# Shaping a nanobody against a Rieske protein, one residue at a time

The target is a Rieske 2Fe-2S domain-containing protein from Actinomycetes: MNDNGIRVAALDDIPVGEGIAIDRSVTGTADDIALLRDDDGTVWALDDTCTHDTASLSEGWVEGGCVECPRHSSMFDLKTGAVQCPPATEDTRPHRVEVHDGDVYVFPNEQP

The starting binder is a 123-residue nanobody: QLQLQESGPGLVKPSETLSLTCTVSGGSVSSPFFAWGWIRQPPGKGLEWIGHIRHDGSTNYNPSLENRVTISVDTSKNQFSLKLSSVTAADTAVYYCARERRRVRSGETQIVRGQGTLVTVSS

The two are predicted to dock like this:
């Protein structure tokens, strides 16, 4: 287990195909962190603010290794944060996540 | 995917207690990131928020109804419920269970509703 991880949620608190937002005061990060649960149950983390506008990625749909922004349907790769389609043109930032004994840990600003 | 299903009697006699249950799948009533609520729509009228409950059992109720409303959660069944006492014909409405989340940046409340169930208060 990496000793830099911050316990942020129970795994079961994150709906499959959706996400939740973790306040930046918990993680010490510039933005809130979107915890995003893919359709296979795997949890990923990105900066919560969509790079196109102020929309929250944690409120979007998560499927097939991507999150869709709820406002204008920009898509981002969960693992890399890479923008997949407009209107967003800039990548977002991924954060490493580990799950241990049903608890979700975030390693801020570390690549997965 | 999140699914919310209302269940309970469609007909309730005046002065009795209206009781509904919402079964949640694709999510957890124990999650601290959401609140679990009830909304109703009387015939020909707008939506009226009834109240919600959080994972820790804390509740907030519409002040106009608070003396008659109890919302509870059953984590073992992943359900939450509504009891509305002393009903009258004015309580006839479509009742929806809902998941609520306050949006971080705008402060608006995101609501996902169930299909709704009609409850008629009649002799």
């Amino acid at each position: 287990m990496n000793d830099n991880g911050i316990r942020v949620a129970a795994l079961d608190d994150i709906p499959v195909g959706e996400g939740i937002a973790i306040d930046r005061s918990v993680t010490g990060t510039a933005d809130d962190i979107a915890l995003l649960r893919d359709d296979d149950g795997t949890v990923w983390a990105l900066d919560d603010t969509c790079t196109h506008d102020t929309a929250s990625l944690s409120e979007g749909w998560v499927e097939g290794g991507c999150v869709e922004c709820p406002r204008h349907s920009s898509m981002f790769d969960l693992k890399t944060g890479a923008v997949q389609c407009p209107p967003a043109t800039e990548d977002t930032r991924p954060h490493r996540v580990e799950v241990h004994d049903g608890d979700v840990y975030v390693f801020p600003n570390e690549q997965p | 995917q999140l699914q919310l299903q209302e269940s309970g009697p469609g007909l309730v006699k005046p002065s009795e207690t209206l009781s509904l249950t919402c079964t949640v799948s694709g999510g957890s009533v124990s999650s601290p990131f959401f609140a679990w609520g009830w909304i109703r729509q009387p015939p020909g009228k707008g939506l009226e928020w009834i109240g919600h409950i959080r994972h820790d059992g804390s509740t907030n109720y519409n002040p106009s109804l608070e003396n008659r409303v109890t919302i509870s959660v059953d984590t073992s069944k992943n359900q939450f419920s509504l009891k509305l006492s002393s009903v009258t014909a004015a309580d006839t409405a479509v009742y929806y269970c809902a998941r609520e989340r306050r949006r971080v940046r705008s402060g608006e409340t995101q609501i996902v509703r169930g299909q709704g169930t009609l409850v008629t208060v009649s002799s």

The site on the target mixes acidic residues (Asp13, Glu18, Glu59) with a nonpolar patch (Ala9, Pro15, Ile20, Ile22). In the starting design, the nanobody's CDR1 loop sets Ser31 and Pro32 against the target's Asp13 and covers the patch with Phe33 and Phe34. Its CDR3 loop brings Arg99 to the target's Glu18, and Arg101 and Arg103 to the target's Glu59.

Residues are numbered sequentially along each chain, without an antibody numbering scheme. All structures here are predictions, and every effect on binding is computed from them rather than measured. Each round makes one change to the running best.

## 1. What does V104K do in CDR3?

Predicted affinity is higher than for the starting design. The binder's Val104 only grazes the target's Ala21 and Asp32, whereas lysine forms a salt bridge with Asp32 and uses its backbone to hydrogen-bond with the target's Glu59.

A long, positive side chain seems to suit this acidic corner, even though the binder's Arg101 loses its hydrogen bond to the target's Ser58 backbone. V104K joins the running best.

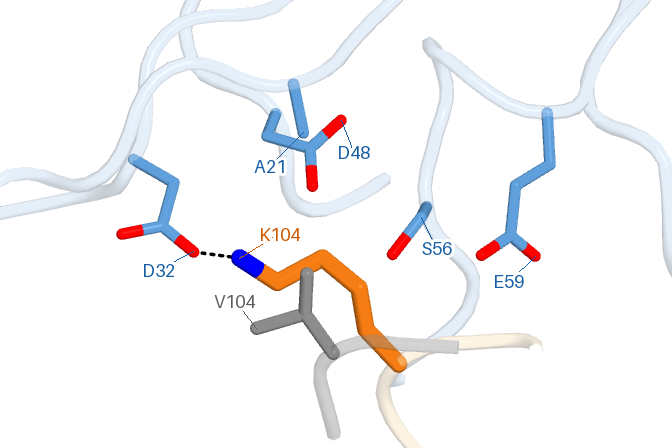
V104K, with the old side chain in gray, the new one in orange, and target residues including Ala21, Asp32 and Glu59 in blue. Each close-up shows one of several predicted models, with close polar atoms joined by dashes; the description keeps to bonds found in a majority of the models.

## 2. How does K104R compare?

Predicted affinity is about the same. Arginine keeps lysine's salt bridge to the target's Asp32 and the backbone hydrogen bond to Glu59. It also rests against the target's Ala21 and Asp32 and pairs with Asp48.

These added contacts bring no clear benefit, which suggests that the positive charge common to both residues is what counts. Lys104 stays.

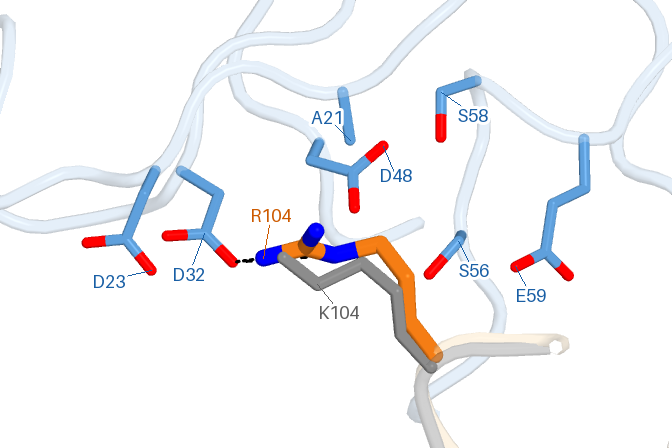
K104R among target residues including Ala21, Asp32, Asp48 and Glu59.

## 3. What happens with F34W in CDR1?

The change gives a much higher predicted affinity. Like the phenylalanine before it, the binder's Trp34 lies against the target's Pro15 and Ile20, but it also hydrogen-bonds to the backbone of Asp13. Tryptophan has a ring NH that phenylalanine lacks, so it can plausibly cover the patch while anchoring itself at the edge.

Elsewhere, the binder's Ser31 gains a hydrogen bond to the target's Asp13. The binder's Arg101 recovers its bond to the target's Ser58 backbone and gives up a salt bridge with Glu18. F34W is carried forward alongside V104K.

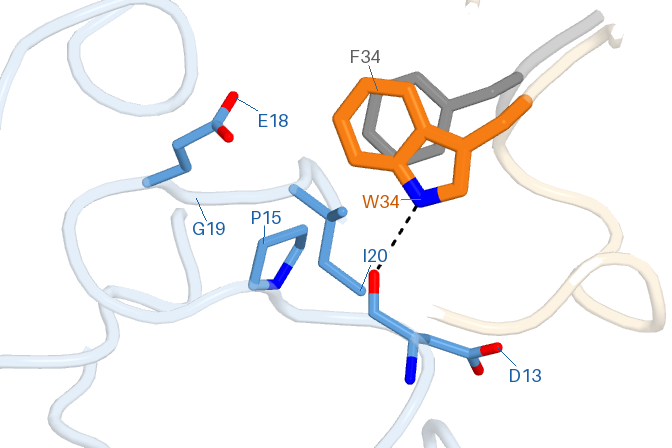
F34W beside target residues including Asp13, Pro15 and Ile20.

## 4. What about F33W, one position over?

Here predicted affinity is lower. The binder's Phe33 sits against the target's Ala9, Asp13, Ile20 and Ile22. Tryptophan keeps all of these and adds a hydrogen bond to the target's Ala21 backbone, so the contacts do not explain the loss. The larger ring may simply fit less comfortably, and Phe33 is retained.

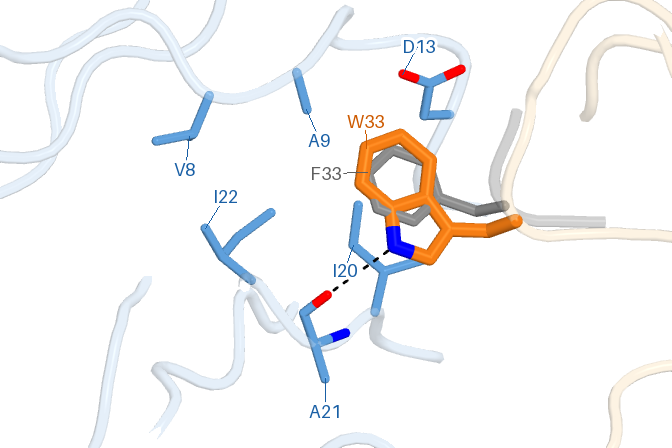
F33W with target residues including Ala9, Asp13, Ile20, Ala21 and Ile22.

## 5. How does the design respond to W34S?

Predicted affinity is far lower. The variant cannot be placed reliably on the target, so its contacts are unknown. Serine is probably too small to cover the target's Pro15 and Ile20 or to reach the Asp13 backbone as tryptophan does. The running best keeps Trp34.

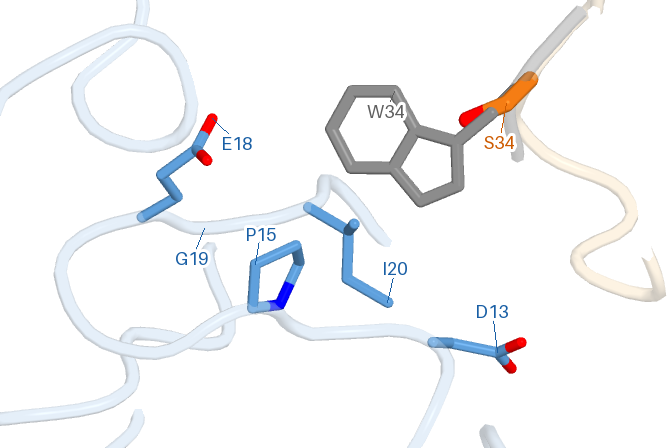
W34S overlaid on the earlier design's pose, near the target's Asp13, Pro15 and Ile20.

## 6. What does R101Y do in CDR3?

It leaves predicted affinity much lower. The binder's Arg101 hydrogen-bonds to the target's backbone at Gly19 and Ser58 and leans on Glu59, while the tyrosine variant has no trustworthy binding arrangement.

Arginine's branched, positive tip can donate hydrogen bonds in several directions, a job that a neutral ring with one hydroxyl is unlikely to take over. Arg101 remains.

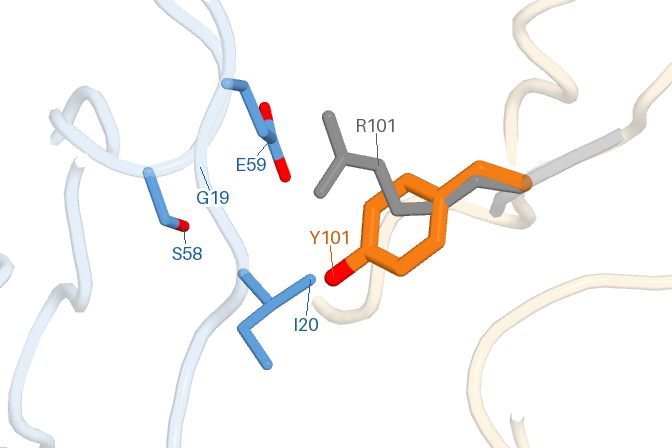
R101Y laid onto the earlier design's pose, with the target's Gly19, Ile20, Ser58 and Glu59.

## 7. Where does P32Y take the design?

Predicted affinity ends up far lower. The binder's Pro32 makes only glancing contact with the target's Asp13, yet with tyrosine there the modelled complex becomes uncertain.

So light a contact does not account for the result. Proline restricts the backbone and may hold CDR1 in shape for the aromatic residues that follow it. The change is dropped.

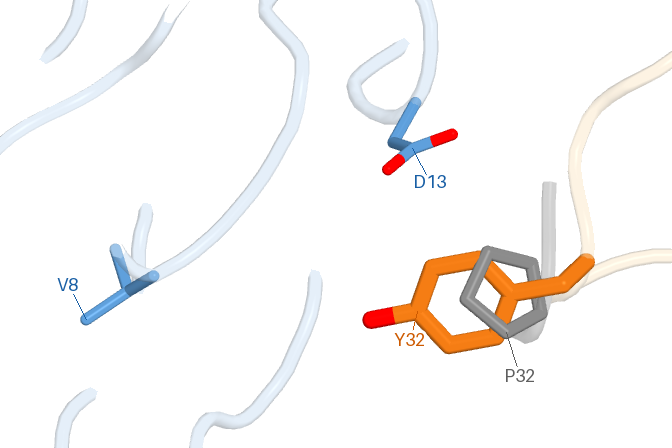
P32Y next to the target's Val8 and Asp13.

## 8. What is the effect of S31P?

The result is a much lower predicted affinity. Ser31, in the binder's CDR1, nestles against the target's Asp13 and hydrogen-bonds to it. No dependable placement emerges for the proline variant. Proline has neither a hydroxyl nor a backbone NH to offer, and it may also bend the loop. Ser31 stays.

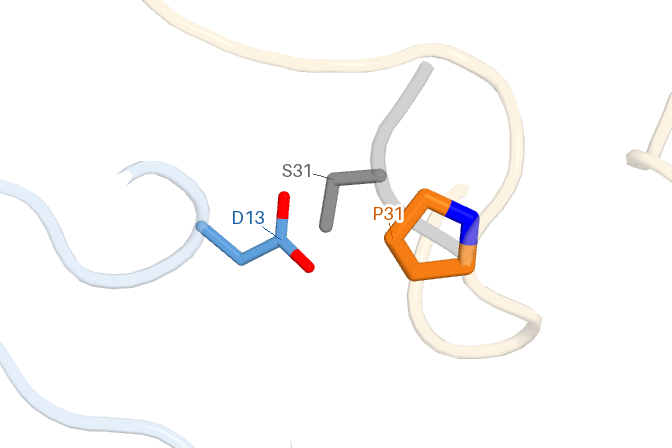
S31P beside the target's Asp13.

## 9. How does G26L play out at the start of CDR1?

Predicted affinity is far lower with leucine. Both the old and new residues only brush the target's Pro15. The visible losses are over in CDR3, where the binder's Arg101 no longer bonds to the target's Ser58 backbone or rests on Glu59.

Glycine allows backbone angles that leucine disfavors, so the change may reshape CDR1 and shift how the whole nanobody sits. Gly26 is kept.

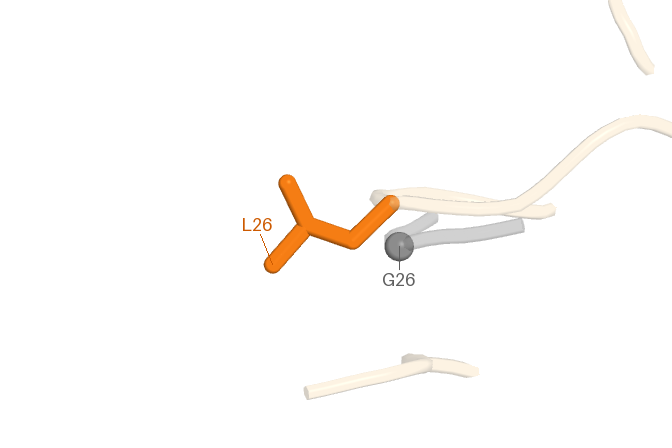
G26L, with no target residue close enough to be drawn.

## 10. What does S31H do?

Histidine gives a far lower predicted affinity. Where the binder's serine hydrogen-bonds to the target's Asp13, this variant offers no reliable structure to inspect. Histidine can form hydrogen bonds too, so its bulk or geometry is the likelier problem. The running best is unchanged.

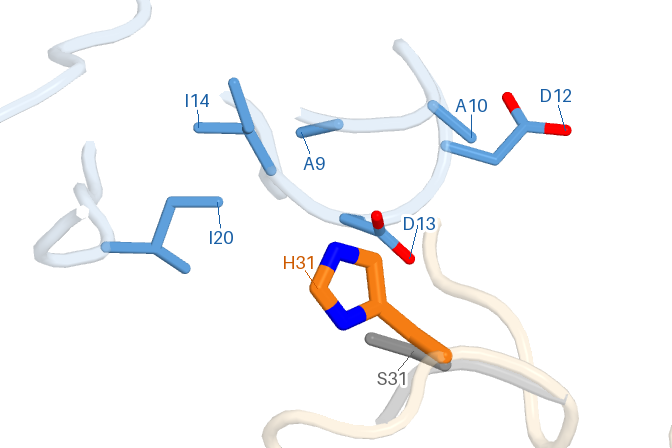
S31H superimposed on the earlier design's pose, with target residues including Ala10, Asp12 and Asp13.

## 11. How does S31M fare?

Predicted affinity is again much lower, and the nanobody's position on the target is unresolved. Methionine is flexible, but it is long and cannot replace serine's hydrogen bond to the target's Asp13. Together with proline and histidine, it suggests that this binder position needs something both small and polar. Serine remains.

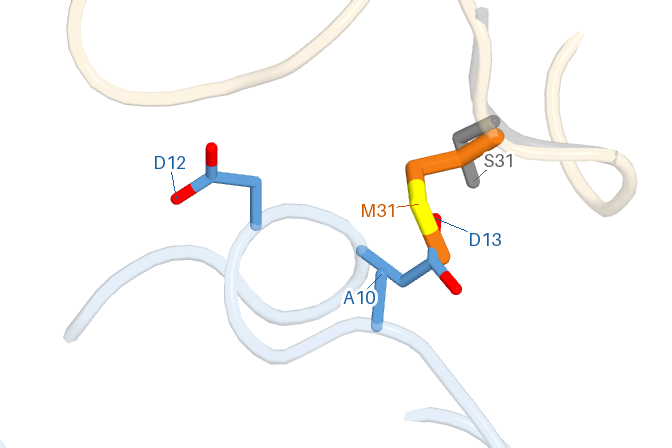
S31M on the earlier design's pose, near the target's Ala10, Asp12 and Asp13.

## 12. What comes of S28F in CDR1?

This variant's predicted affinity is far lower. The binder's Ser28 scarcely reaches the target's Asp12, while phenylalanine presses against it. Meanwhile, the binder's Arg101 loses its contact with the target's Glu59.

A nonpolar ring is a poor partner for a carboxylate, and it may screen the charge from water without offering a hydrogen bond in return. Ser28 is retained.

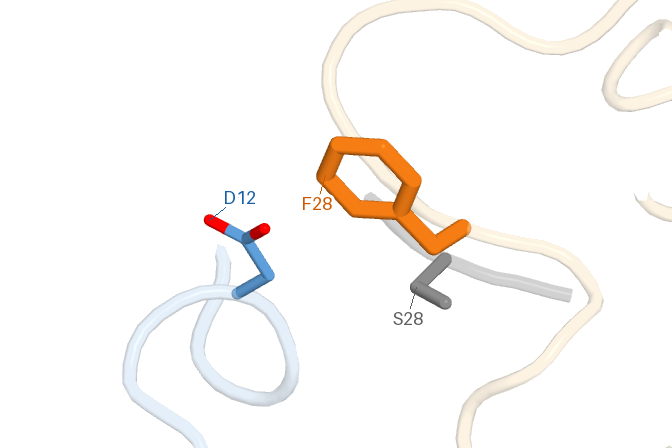
S28F alongside the target's Asp12.

## 13. What happens with R99F in CDR3?

Predicted affinity comes out much lower. The binder's Arg99 forms a salt bridge with the target's Glu18, which uncharged phenylalanine cannot do. Losing that pairing is the likely cause, although the variant's complex is too uncertain to show new contacts. Arg99 stays.

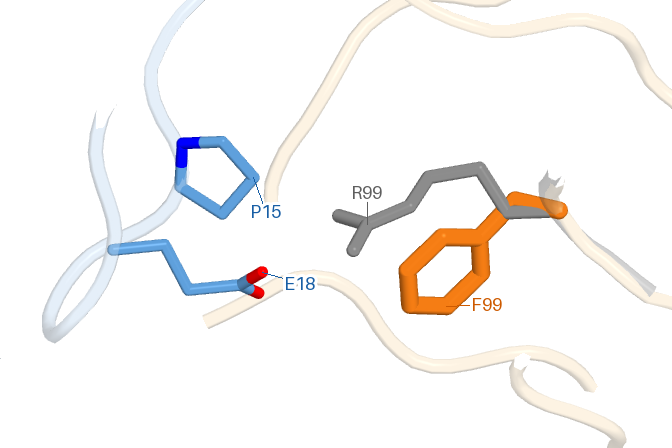
R99F overlaid on the earlier design's pose, with the target's Pro15 and Glu18.

## 14. What does R105L do farther along CDR3?

Predicted affinity is higher. The binder's Arg105 hydrogen-bonds to the target's Thr49 and the backbone of Thr54, and also lies against Thr54. Leucine gives up the hydrogen bonds and settles against the target's Thr54 and Ala55.

Both of those residues carry methyl groups, so a compact nonpolar side chain may suit them better than a flexible, charged one that must shed water to bind. R105L joins V104K and F34W in the running best.

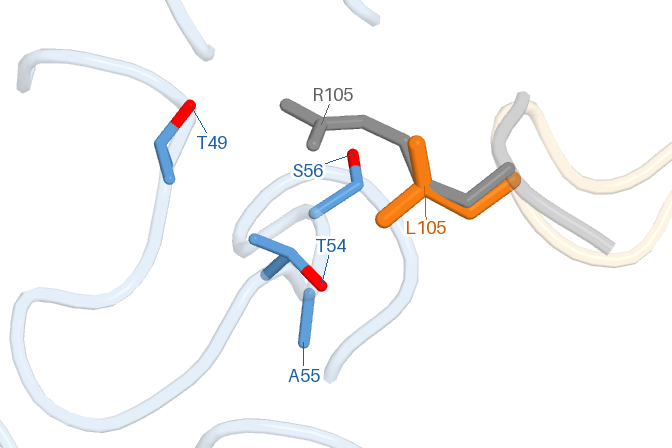
R105L with the target's Thr49, Thr54, Ala55 and Ser56.

## 15. How does S31H behave with Leu105 in the binder?

Against the new running best, predicted affinity is far lower. The binder's Ser31 still hydrogen-bonds to the target's Asp13, and the histidine variant still lacks a convincing placement. The change in CDR3 apparently does nothing to ease the demands on this part of CDR1, so serine is kept.

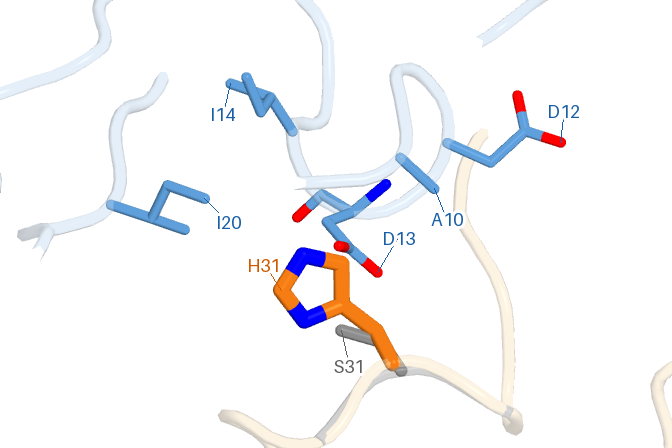
S31H laid onto the earlier design's pose, with target residues including Asp12, Asp13 and Ile14.

## 16. What is the effect of R101D?

Reversing the charge makes predicted affinity much lower, with no reliable model of the complex. Aspartate's side chain cannot donate arginine's hydrogen bonds to the target's Gly19 and Ser58 backbone, and it would bring negative charge near Glu59. As with tyrosine, the loss of arginine's positive, hydrogen-donating tip is a plausible cause. Arg101 remains.

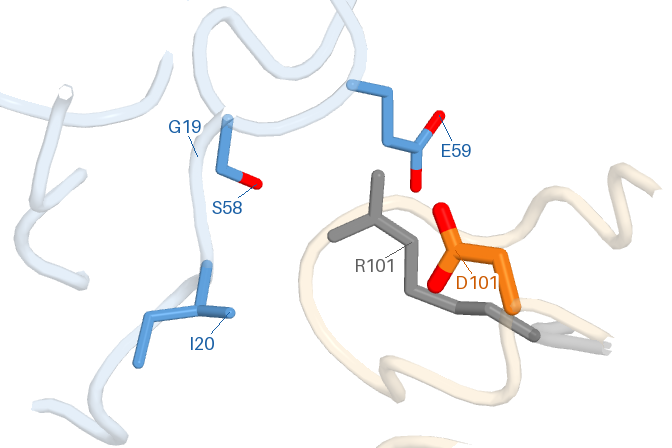
R101D on the earlier design's pose, beside the target's Gly19, Ile20, Ser58 and Glu59.

## 17. How does W34Q compare?

Predicted affinity is far lower, and where the variant would sit is unclear. Glutamine could in principle donate a hydrogen bond to the target's Asp13 backbone, but it has no broad ring to lay over Pro15 and Ile20. Read alongside phenylalanine and serine, it suggests that tryptophan's advantage lies in combining an aromatic face with a donor. Trp34 stays.

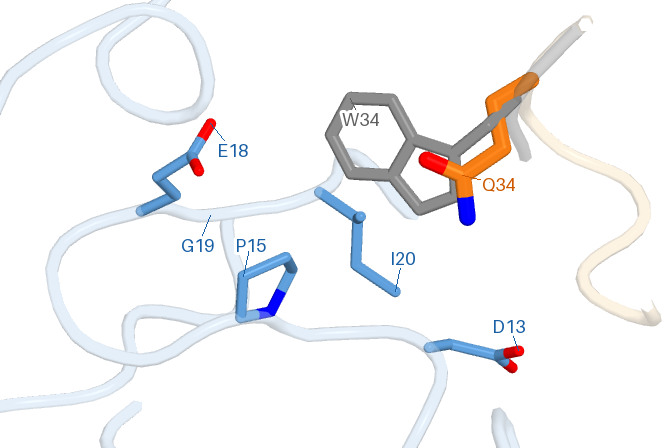
W34Q superimposed on the earlier design's pose, near the target's Asp13, Pro15 and Ile20.

## The resulting design

The best design overall carries F34W, V104K and R105L: QLQLQESGPGLVKPSETLSLTCTVSGGSVSSPFWAWGWIRQPPGKGLEWIGHIRHDGSTNYNPSLENRVTISVDTSKNQFSLKLSSVTAADTAVYYCARERRRKLSGETQIVRGQGTLVTVSS

Its predicted affinity is far higher than that of the starting design, and its interface is modelled with confidence. In this complex, the binder's Lys104 pairs with the target's Asp48 as well as Asp32, and the binder's framework residue Leu2 rests on the target's Pro15.

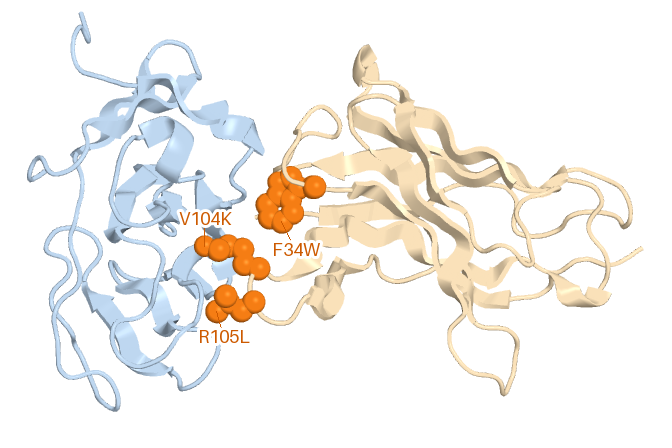
The whole final complex, with the target in pale blue, the binder in pale orange, and the side chains that differ from the start as orange spheres.

## What this target wants from a binder

In CDR1, the predictions favor aromatic cover for the nonpolar patch: phenylalanine at 33, and tryptophan at 34, where it also bonds to the target's Asp13 backbone. Beside them they favor a small hydrogen-bonding residue, serine, at 31.

In CDR3, they favor positive side chains facing the target's acids. The binder's Arg99 pairs with Glu18, its Arg101 links the Gly19 and Ser58 backbones, and lysine or arginine at 104 meets Asp32. The binder's Arg103 pairs with the target's Glu59, though no round tests it. At 105, facing the target's Thr54 and Ala55, nonpolar leucine is preferred to arginine.

The predictions argue against removing the binder's arginines at 99 and 101, shrinking Trp34 or enlarging Phe33. They also disfavor proline at 31 and the bulkier residues tried at 26, 28, 31 and 32, even where the original residue hardly meets the target.